The binder covered a surface of the DUF3081 domain-containing protein from Alteromonadales made up of one helix face, parts of the adjoining strands, and loops bearing acidic and aromatic side chains. It was an antibody Fv with a heavy chain (HC) and a light chain (LC). All structures and binding outcomes described here were computed predictions, not measurements.

Target sequence: MKNEIDIHRALKVFNKVTQYGEKRALEDGHHGHDYWLCGISAQTDHDGYTITLADAQVSLTVFFHNKYQFDYPTNDALDNFLRRFSDVENYQAA

Starting design: VH: EVQLVESGAEVKKPGSSVKVSCKASGDTFRNFIISWVRQAPGQGLEWMGGILLIYGTTNYAQKFQGRVTITADESTSTAYMELSSLRSEDTAVYYCARVPTLLKYLLDDDSSSHVWGQGTTVTVSS VL: QSALTQPASVSGSLGQSVTISCTGSSSFIEQSIYFSWYQQHPGKAPNLMIYDSNRASGVSNRFSGSKSGNTASLTISGLQAEDEADYYCSSRFRGLRLVFGGGTKLTVL

The predicted pose of the binder on its target:
């Protein structure tokens, strides 16, 4: 239940982070940068086939064909991630 | 509504280069792929290459590797395709097309997701 | 020769249905992410009609796409004069790649 997510919701969050988020330089990232909004980072692989949404402790990877994977150390970490997820959903661009 | 507007027709000599521009609307520029497709007179569609706008990563058809360069400028919402060492067989209409990323494909409730430019005629002659 | 094979031409009478096929090798099809169909009238840019099994926005429900094994099919029912055009199948791959079939000229009789 807690680690279940609507894939459309995740994809909409990804779209918001990449459209409105801060482009951040990464020293060791695949692409040299990610996008950051409301505590959520967004990345894709090289050709945009998979996406990753993450905070400091939790990552959510979305694959083609409605598959996804959460990585989180604790339920509290997951709860914090989901709160930040909601913050992105509620973000209003000026 | 998203539109792609390409630069005007070009007449070029063999051995020269051409650079075609493709201007897109809006701040949605990041989450798309711009593909370049050409069509010689009376012939079919031929993919030349594309760019993933979020990262600026490119891939090219093997036939054009070494002669084509695709770039993008996010500040002007414009993609470019440059083809060098032109030959007469490069005479064609050159289209840019905005193709959704896999993410946009899964969210594609938006009629503007698959958009083609009007085409740029490049004629290579002596 | 294209890795996607289409008939060079098909024809049909007004009001009837036609099906345009697009076939690739099994290895080619296994690597494909999805198929698309484009319509192109003379002198115009191609226009997306079908992506996978979905109609593009504004496309008549007379157009439908399907896939069985290594063959994608575009079916146009209730043929109208304006359906006379060139039709291209296309396959999308990893690495930003698009591959187009050779195209099919549809003649409406």

Binder residues carry an HC or LC label, and unlabelled residues are the target's; numbering is sequential along each chain. In the starting model, HC CDR1 met the helix at Asn15 and Thr18, while HC CDR2 lay across His33, Tyr35 and the stretch from Thr44 to Gly48. HC CDR3 covered the hydrophobic Leu11, Tyr49, Ile51 and Phe64. The LC added packing on Tyr49 and Phe64 and salt bridges to Asp45 and Asp47.

The first change, HC Leu103→Ala, shortened a CDR3 side chain that rested against Leu11 and Ile51. The design scored above the start and was carried forward. HC Ala103 sat against Phe14, and its backbone hydrogen-bonded to Asn15. The smaller residue probably let the loop settle closer to the helix, outweighing the loss of a backbone bond from HC Leu106 to His8.

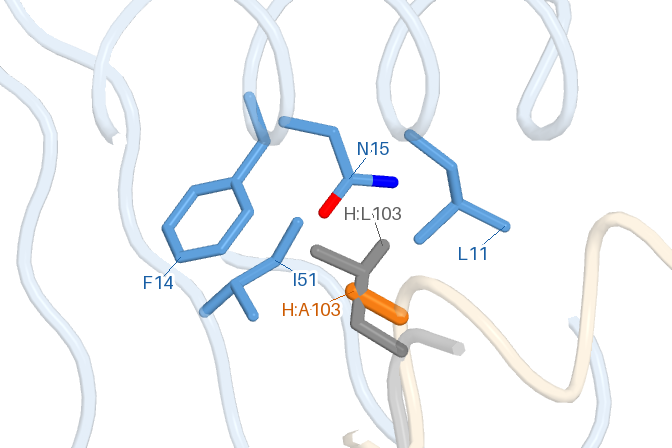
HC Leu103→Ala is shown with the old side chain in gray, the new one in orange, and target Leu11, Phe14, Asn15 and Ile51 in blue. In every panel, a dashed line is a polar contact in that particular model; the discussion ignores those that don't recur across predictions.

HC Phe32→Tyr + LC Phe93→Ala altered a CDR1 and a CDR3 residue, neither in steady contact with the target. The pair outperformed the best design so far in silico, and both changes were kept. The new residues also stayed off the target, but HC Leu102 gained a backbone-to-backbone hydrogen bond with Gly48. An indirect effect on loop shape seemed likely, though neither change could be credited alone.

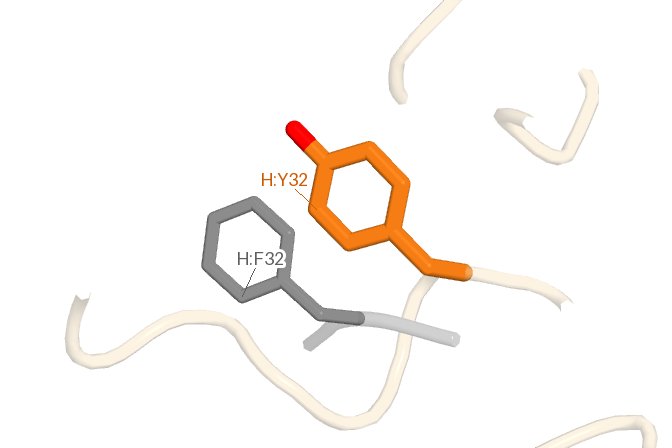
HC Phe32→Tyr is shown with no target residue near enough to draw.

HC Ile33→Thr put a smaller, polar residue at a CDR1 position that grazed Asp47. This design was expected to be a weaker binder than the best so far and was dropped. The threonine found no steady partner, and the bonds from HC Asn31 to Asn15 and HC Leu102 to Gly48 disappeared. Isoleucine may have braced the neighbouring loops.

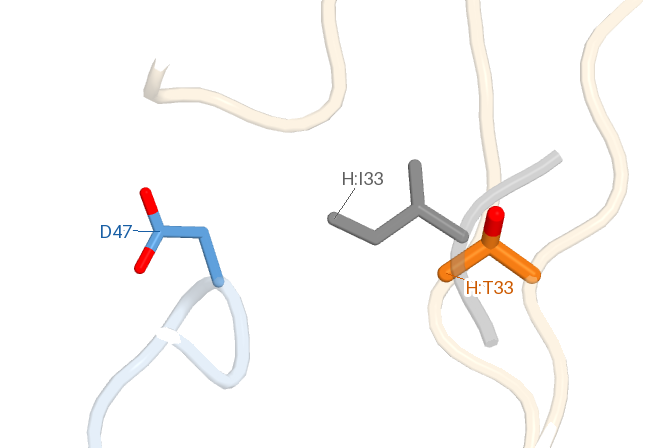
HC Ile33→Thr is shown beside target Asp47.

In CDR2, HC Gly56→Asp added an acidic side chain where there had been no lasting target contact. It scored below the best design so far. The aspartate leaned on His33, while HC Tyr55 lost its packing there and shifted toward Asp45 and His46. Glycine's backbone freedom may have suited this turn, with the added contact merely displacing an existing one.

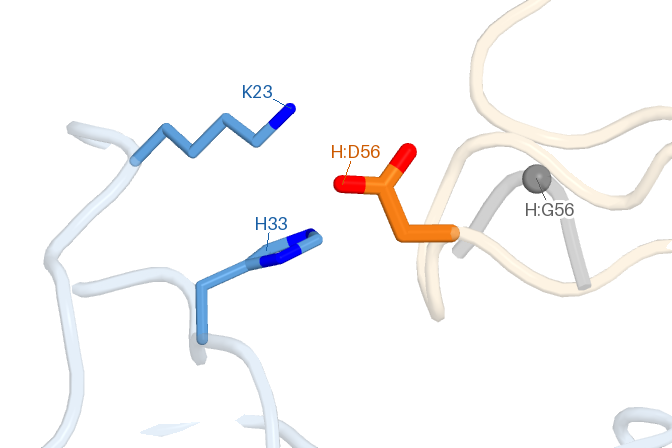
HC Gly56→Asp appears with target Lys23 and His33.

HC Asp27→Thr + HC Arg30→Tyr replaced two charged CDR1 residues. The aspartate had no steady contact, whereas the arginine lay against Thr18 and Tyr35 and hydrogen-bonded to the Thr18 backbone. By the score, the result was inferior to the best design so far. HC Thr27 remained unengaged, and HC Tyr30 touched Thr18 and Gln19, bonding to the Gln19 backbone but leaving Tyr35. Distant LC contacts with Phe64 and His65 also vanished, suggesting a shift of the whole Fv that either change could have caused.

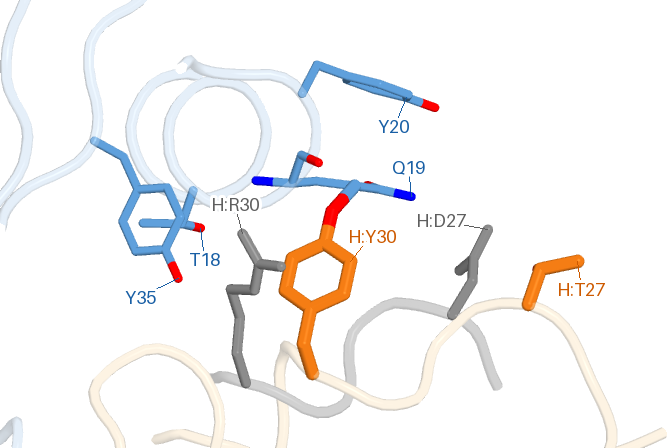
HC Asp27→Thr + HC Arg30→Tyr is shown with target Thr18, Gln19, Tyr20 and Tyr35.

HC Ile33→Leu + HC Tyr105→Ile changed the CDR1 residue that brushed Asp47 and a CDR3 ring that lay against Phe64. The combination underperformed the best design so far in silico. HC Leu33 had no steady contact, HC Ile105 still met Phe64, and HC Tyr55 lost its His33 packing and its bond to Thr44. Altered loop support or the missing aromatic ring could have been responsible.

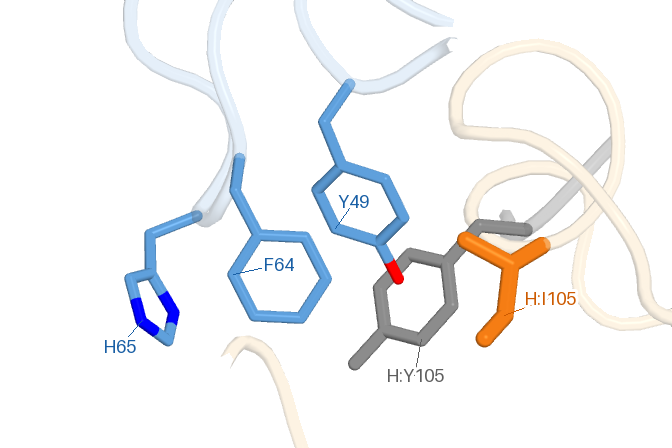
HC Tyr105→Ile is drawn with target Tyr49, Phe64 and His65.

HC Thr101→Ser removed a methyl group from a CDR3 residue resting on Gly48. The design scored below the best so far. Serine no longer held that contact, and the hydrogen bond from LC Asp52 to His65 was lost too. A glycine leaves its backbone open to close approach, and the threonine's methyl probably filled that space.

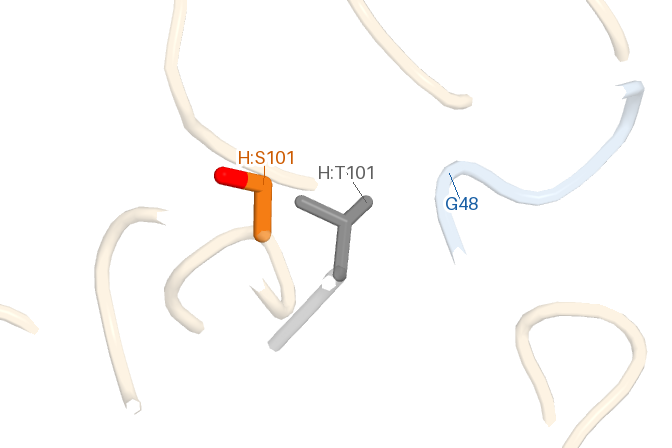
HC Thr101→Ser is shown next to target Gly48.

LC Leu96→Asn placed an amide where a CDR3 leucine pressed against Asp47. The expected result was a weaker binder than the best design so far. Although the asparagine hydrogen-bonded to the Asp47 backbone, the bonds from HC Leu102 to Gly48 and HC Asn31 to Asn15 were lost. The new polar contact apparently did not repay the disturbed fit.

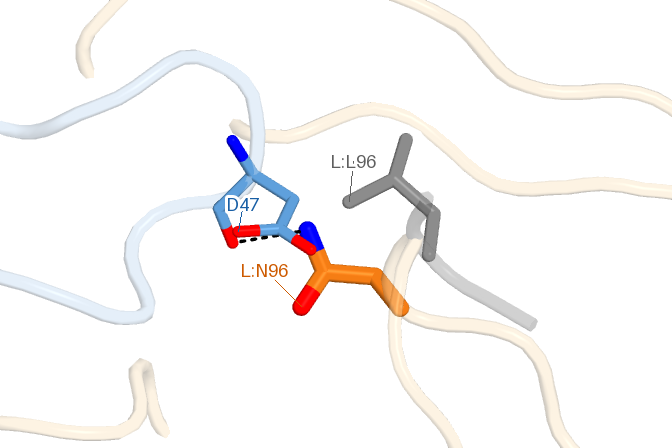
LC Leu96→Asn appears beside target Asp47.

HC Leu106→Gly removed a CDR3 side chain that lay on Leu11. This design was superior by the score and became the best so far, retaining HC Ala103, HC Tyr32 and LC Ala93. The glycine only skimmed His8 and Leu11, but the backbone of neighbouring HC Leu107 gained a hydrogen bond to His8. Less bulk or greater flexibility probably let the main chain approach the helix.

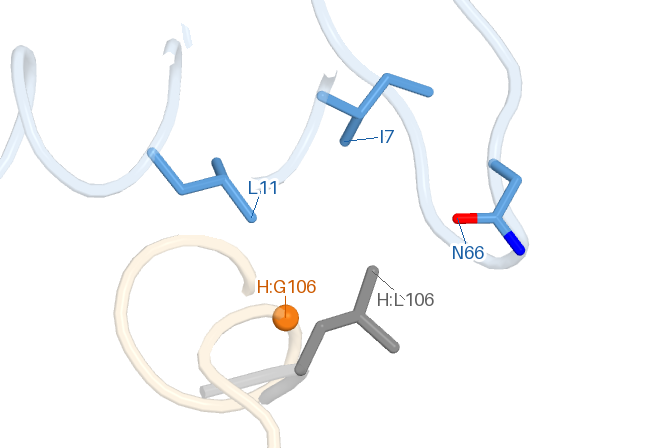
HC Leu106→Gly is shown with target Ile7, Leu11 and Asn66.

HC Tyr55→Arg + LC Arg92→Ala came next. The CDR2 tyrosine had nestled among His31, His33 and Thr44 and bonded to the Thr44 backbone, while the CDR3 arginine just reached Phe64. In silico, the pair underperformed the best design so far. HC Arg55 kept the bond and lay along Thr44 and Asp45 but left both histidines, and LC Ala92 grazed Tyr49. Lost ring packing was a plausible cause, although the LC change could have contributed.

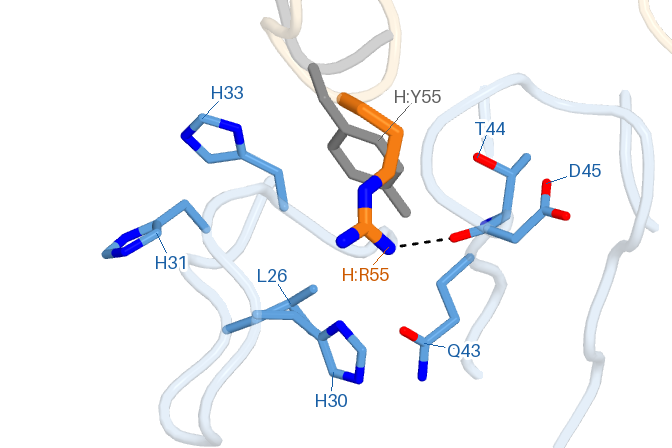
HC Tyr55→Arg is drawn among target residues including His31, His33, Thr44 and Asp45.

HC Thr28→Leu made a CDR1 residue at the fringe of Gln19 larger and more hydrophobic. It scored about level with the best design so far and was not adopted. The leucine made no steady contact, so its extra nonpolar surface presumably had nothing to bury against.

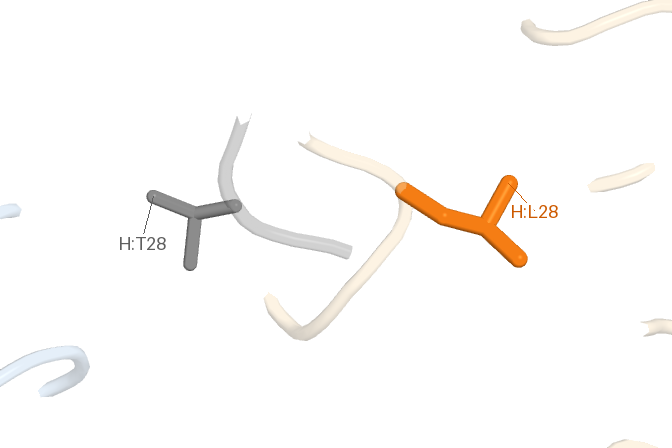
HC Thr28→Leu is shown with the old binder overlaid on the new pose and no target residue close enough to draw.

HC Leu52→His introduced a polar ring at a CDR2 position that sat against Asp47. The design scored far below the best so far. Histidine hydrogen-bonded to the backbones of Asp45 and His46 and rested on His46 instead of Asp47, while HC Tyr55 lost touch with His31. Burying a polar ring may have cost more than those bonds returned, but the contacts alone did not explain so large a drop.

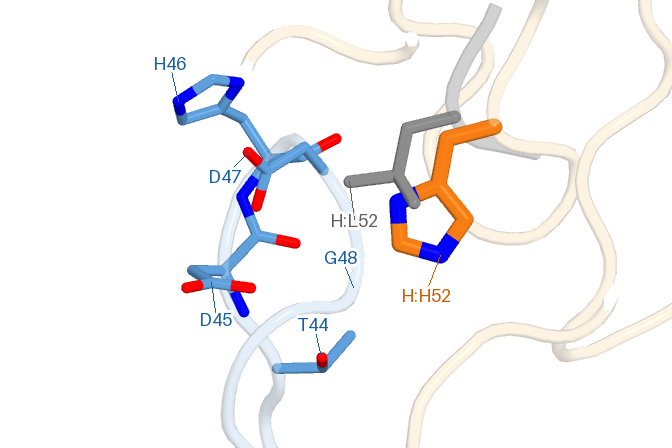
HC Leu52→His is shown against the target stretch from Thr44 to Gly48.

HC Tyr105→His exchanged the CDR3 ring on Phe64 for a smaller one. The design performed about as well in silico as the best so far, and tyrosine was retained. Histidine kept the Phe64 contact with nothing else altered, suggesting that a flat ring sufficed and the hydroxyl was dispensable.

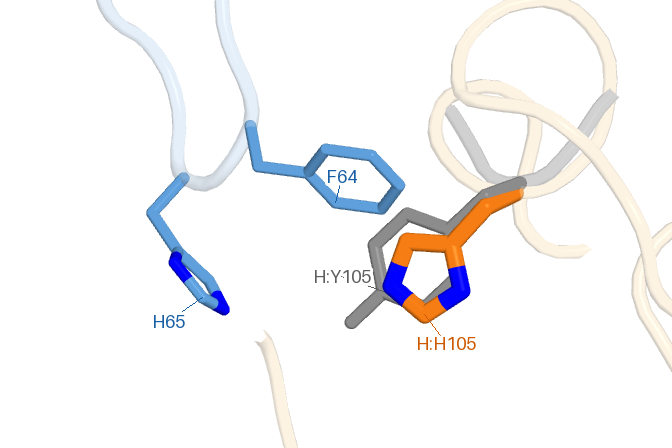
HC Tyr105→His appears with target Phe64 and His65.

LC Arg92→Lys + LC Arg94→Leu replaced two CDR3 arginines. The first lightly touched Phe64, and the second lay on Tyr49 and formed salt bridges with Asp45 and Asp47. Predicted binding was about the same as for the best design so far, which stayed in place. LC Leu94 lost the salt bridges and only grazed Asp47, but LC Lys92, LC Tyr34 and the HC Pro100 backbone all engaged Tyr49. Either these contacts compensated, or the salt bridges had contributed little.

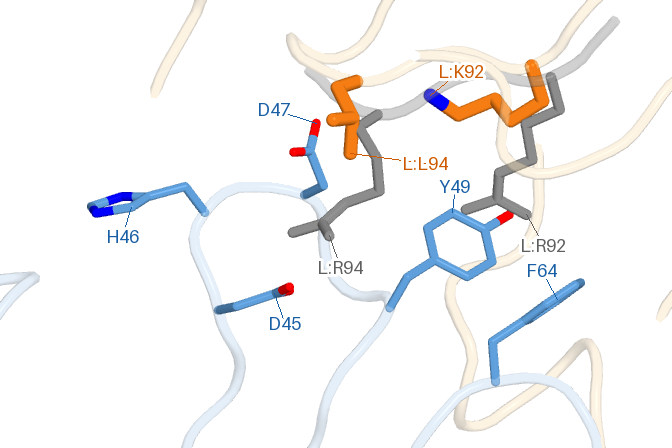
LC Arg92→Lys + LC Arg94→Leu is shown with target Asp45, His46, Asp47, Tyr49 and Phe64.

LC Asp52→Ile put a hydrocarbon side chain in place of the CDR2 carboxylate that hydrogen-bonded to His65. It was inferior by the score to the best design so far. Isoleucine made no steady contact, and the bond from HC Leu107 to His8 also disappeared. His65 seemed to favor a hydrogen-bonding partner, which this side chain could not provide.

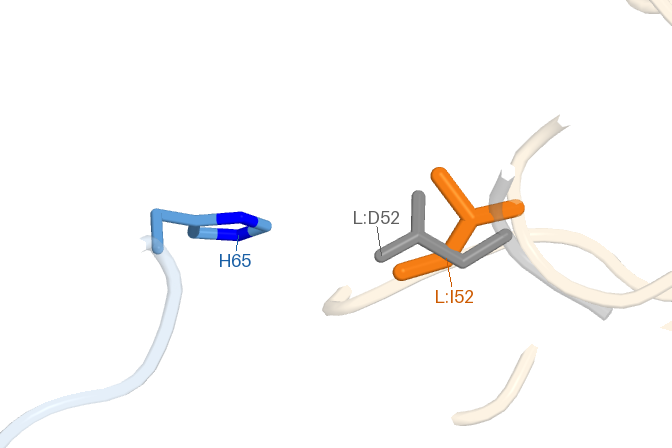
LC Asp52→Ile is drawn beside target His65.

LC Glu30→Ala removed a CDR1 charge that had no steady partner on the target. The design scored about the same as the best so far and was not carried forward. Alanine likewise made no contact and the interface was unchanged, as would be expected for a position outside the binding surface.

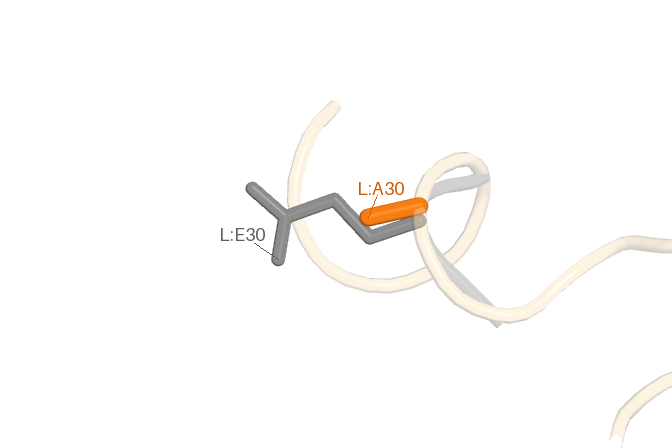
LC Glu30→Ala is shown with no target residue within drawing distance.

HC Tyr105→Arg put a long, charged side chain in place of the CDR3 ring against Phe64. This design was expected to be a much weaker binder than the best so far. Arginine still touched Phe64, but HC Leu107 lost its bond to His8, and LC CDR3 made new bonds to Asp47. Since histidine had been tolerated, the position probably preferred a largely neutral ring to a flexible cation. Contact with Phe64 alone could not explain the outcomes, because every residue tried there kept it.

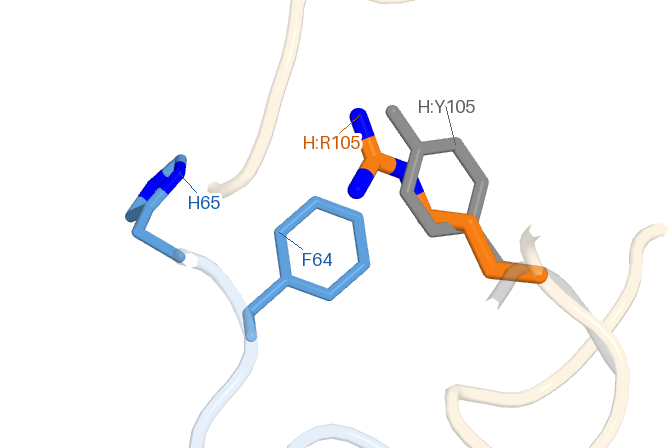
HC Tyr105→Arg is shown with target Phe64 and His65.

The best design overall carried HC Phe32→Tyr + HC Leu103→Ala + HC Leu106→Gly + LC Phe93→Ala. It scored far above the start, and its interface was predicted with confidence.

Final design: VH: EVQLVESGAEVKKPGSSVKVSCKASGDTFRNYIISWVRQAPGQGLEWMGGILLIYGTTNYAQKFQGRVTITADESTSTAYMELSSLRSEDTAVYYCARVPTLAKYGLDDDSSSHVWGQGTTVTVSS VL: QSALTQPASVSGSLGQSVTISCTGSSSFIEQSIYFSWYQQHPGKAPNLMIYDSNRASGVSNRFSGSKSGNTASLTISGLQAEDEADYYCSSRARGLRLVFGGGTKLTVL

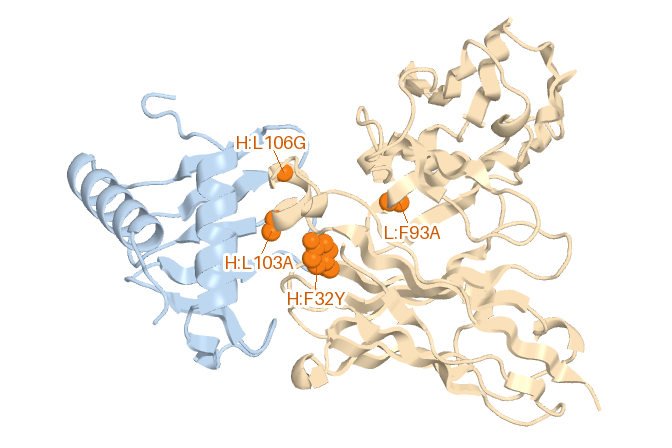
The whole final complex is shown with the target in pale blue, the binder in pale orange, and side chains that differ from the start as orange spheres.

The predictions favored an HC CDR3 that brought its backbone close to the target helix. Small residues at HC 103 and HC 106 went with main-chain hydrogen bonds from HC Ala103 to Asn15 and HC Leu107 to His8. Hydrophobic bulk sat at HC Leu102, which bonded to the Gly48 backbone and packed among Tyr49 to Ile51 and Val62 to Phe64. Beside it, the models preferred threonine at HC 101 against Gly48 and a ring, tyrosine or histidine, at HC 105 against Phe64.

Around that centre, the predictions favored leucines at HC 52 and LC 96 against Asp47, aspartate at LC 52 facing His65, isoleucine at HC 33 and glycine at HC 56. HC Arg30 on Thr18 and Tyr35, HC Tyr55 by His31 and His33, and the non-contacting HC Tyr32 and LC Ala93 also appeared worth keeping, though that evidence came from paired changes. HC 28 and LC 30 tolerated the changes tried, and the LC Arg94 salt bridges could be spared when LC Lys92 was present. The clearest things to avoid were histidine at HC 52 and arginine at HC 105. More broadly, trading nonpolar packing on Asp47 for new hydrogen bonds to its loop weakened predicted binding both times it was tried.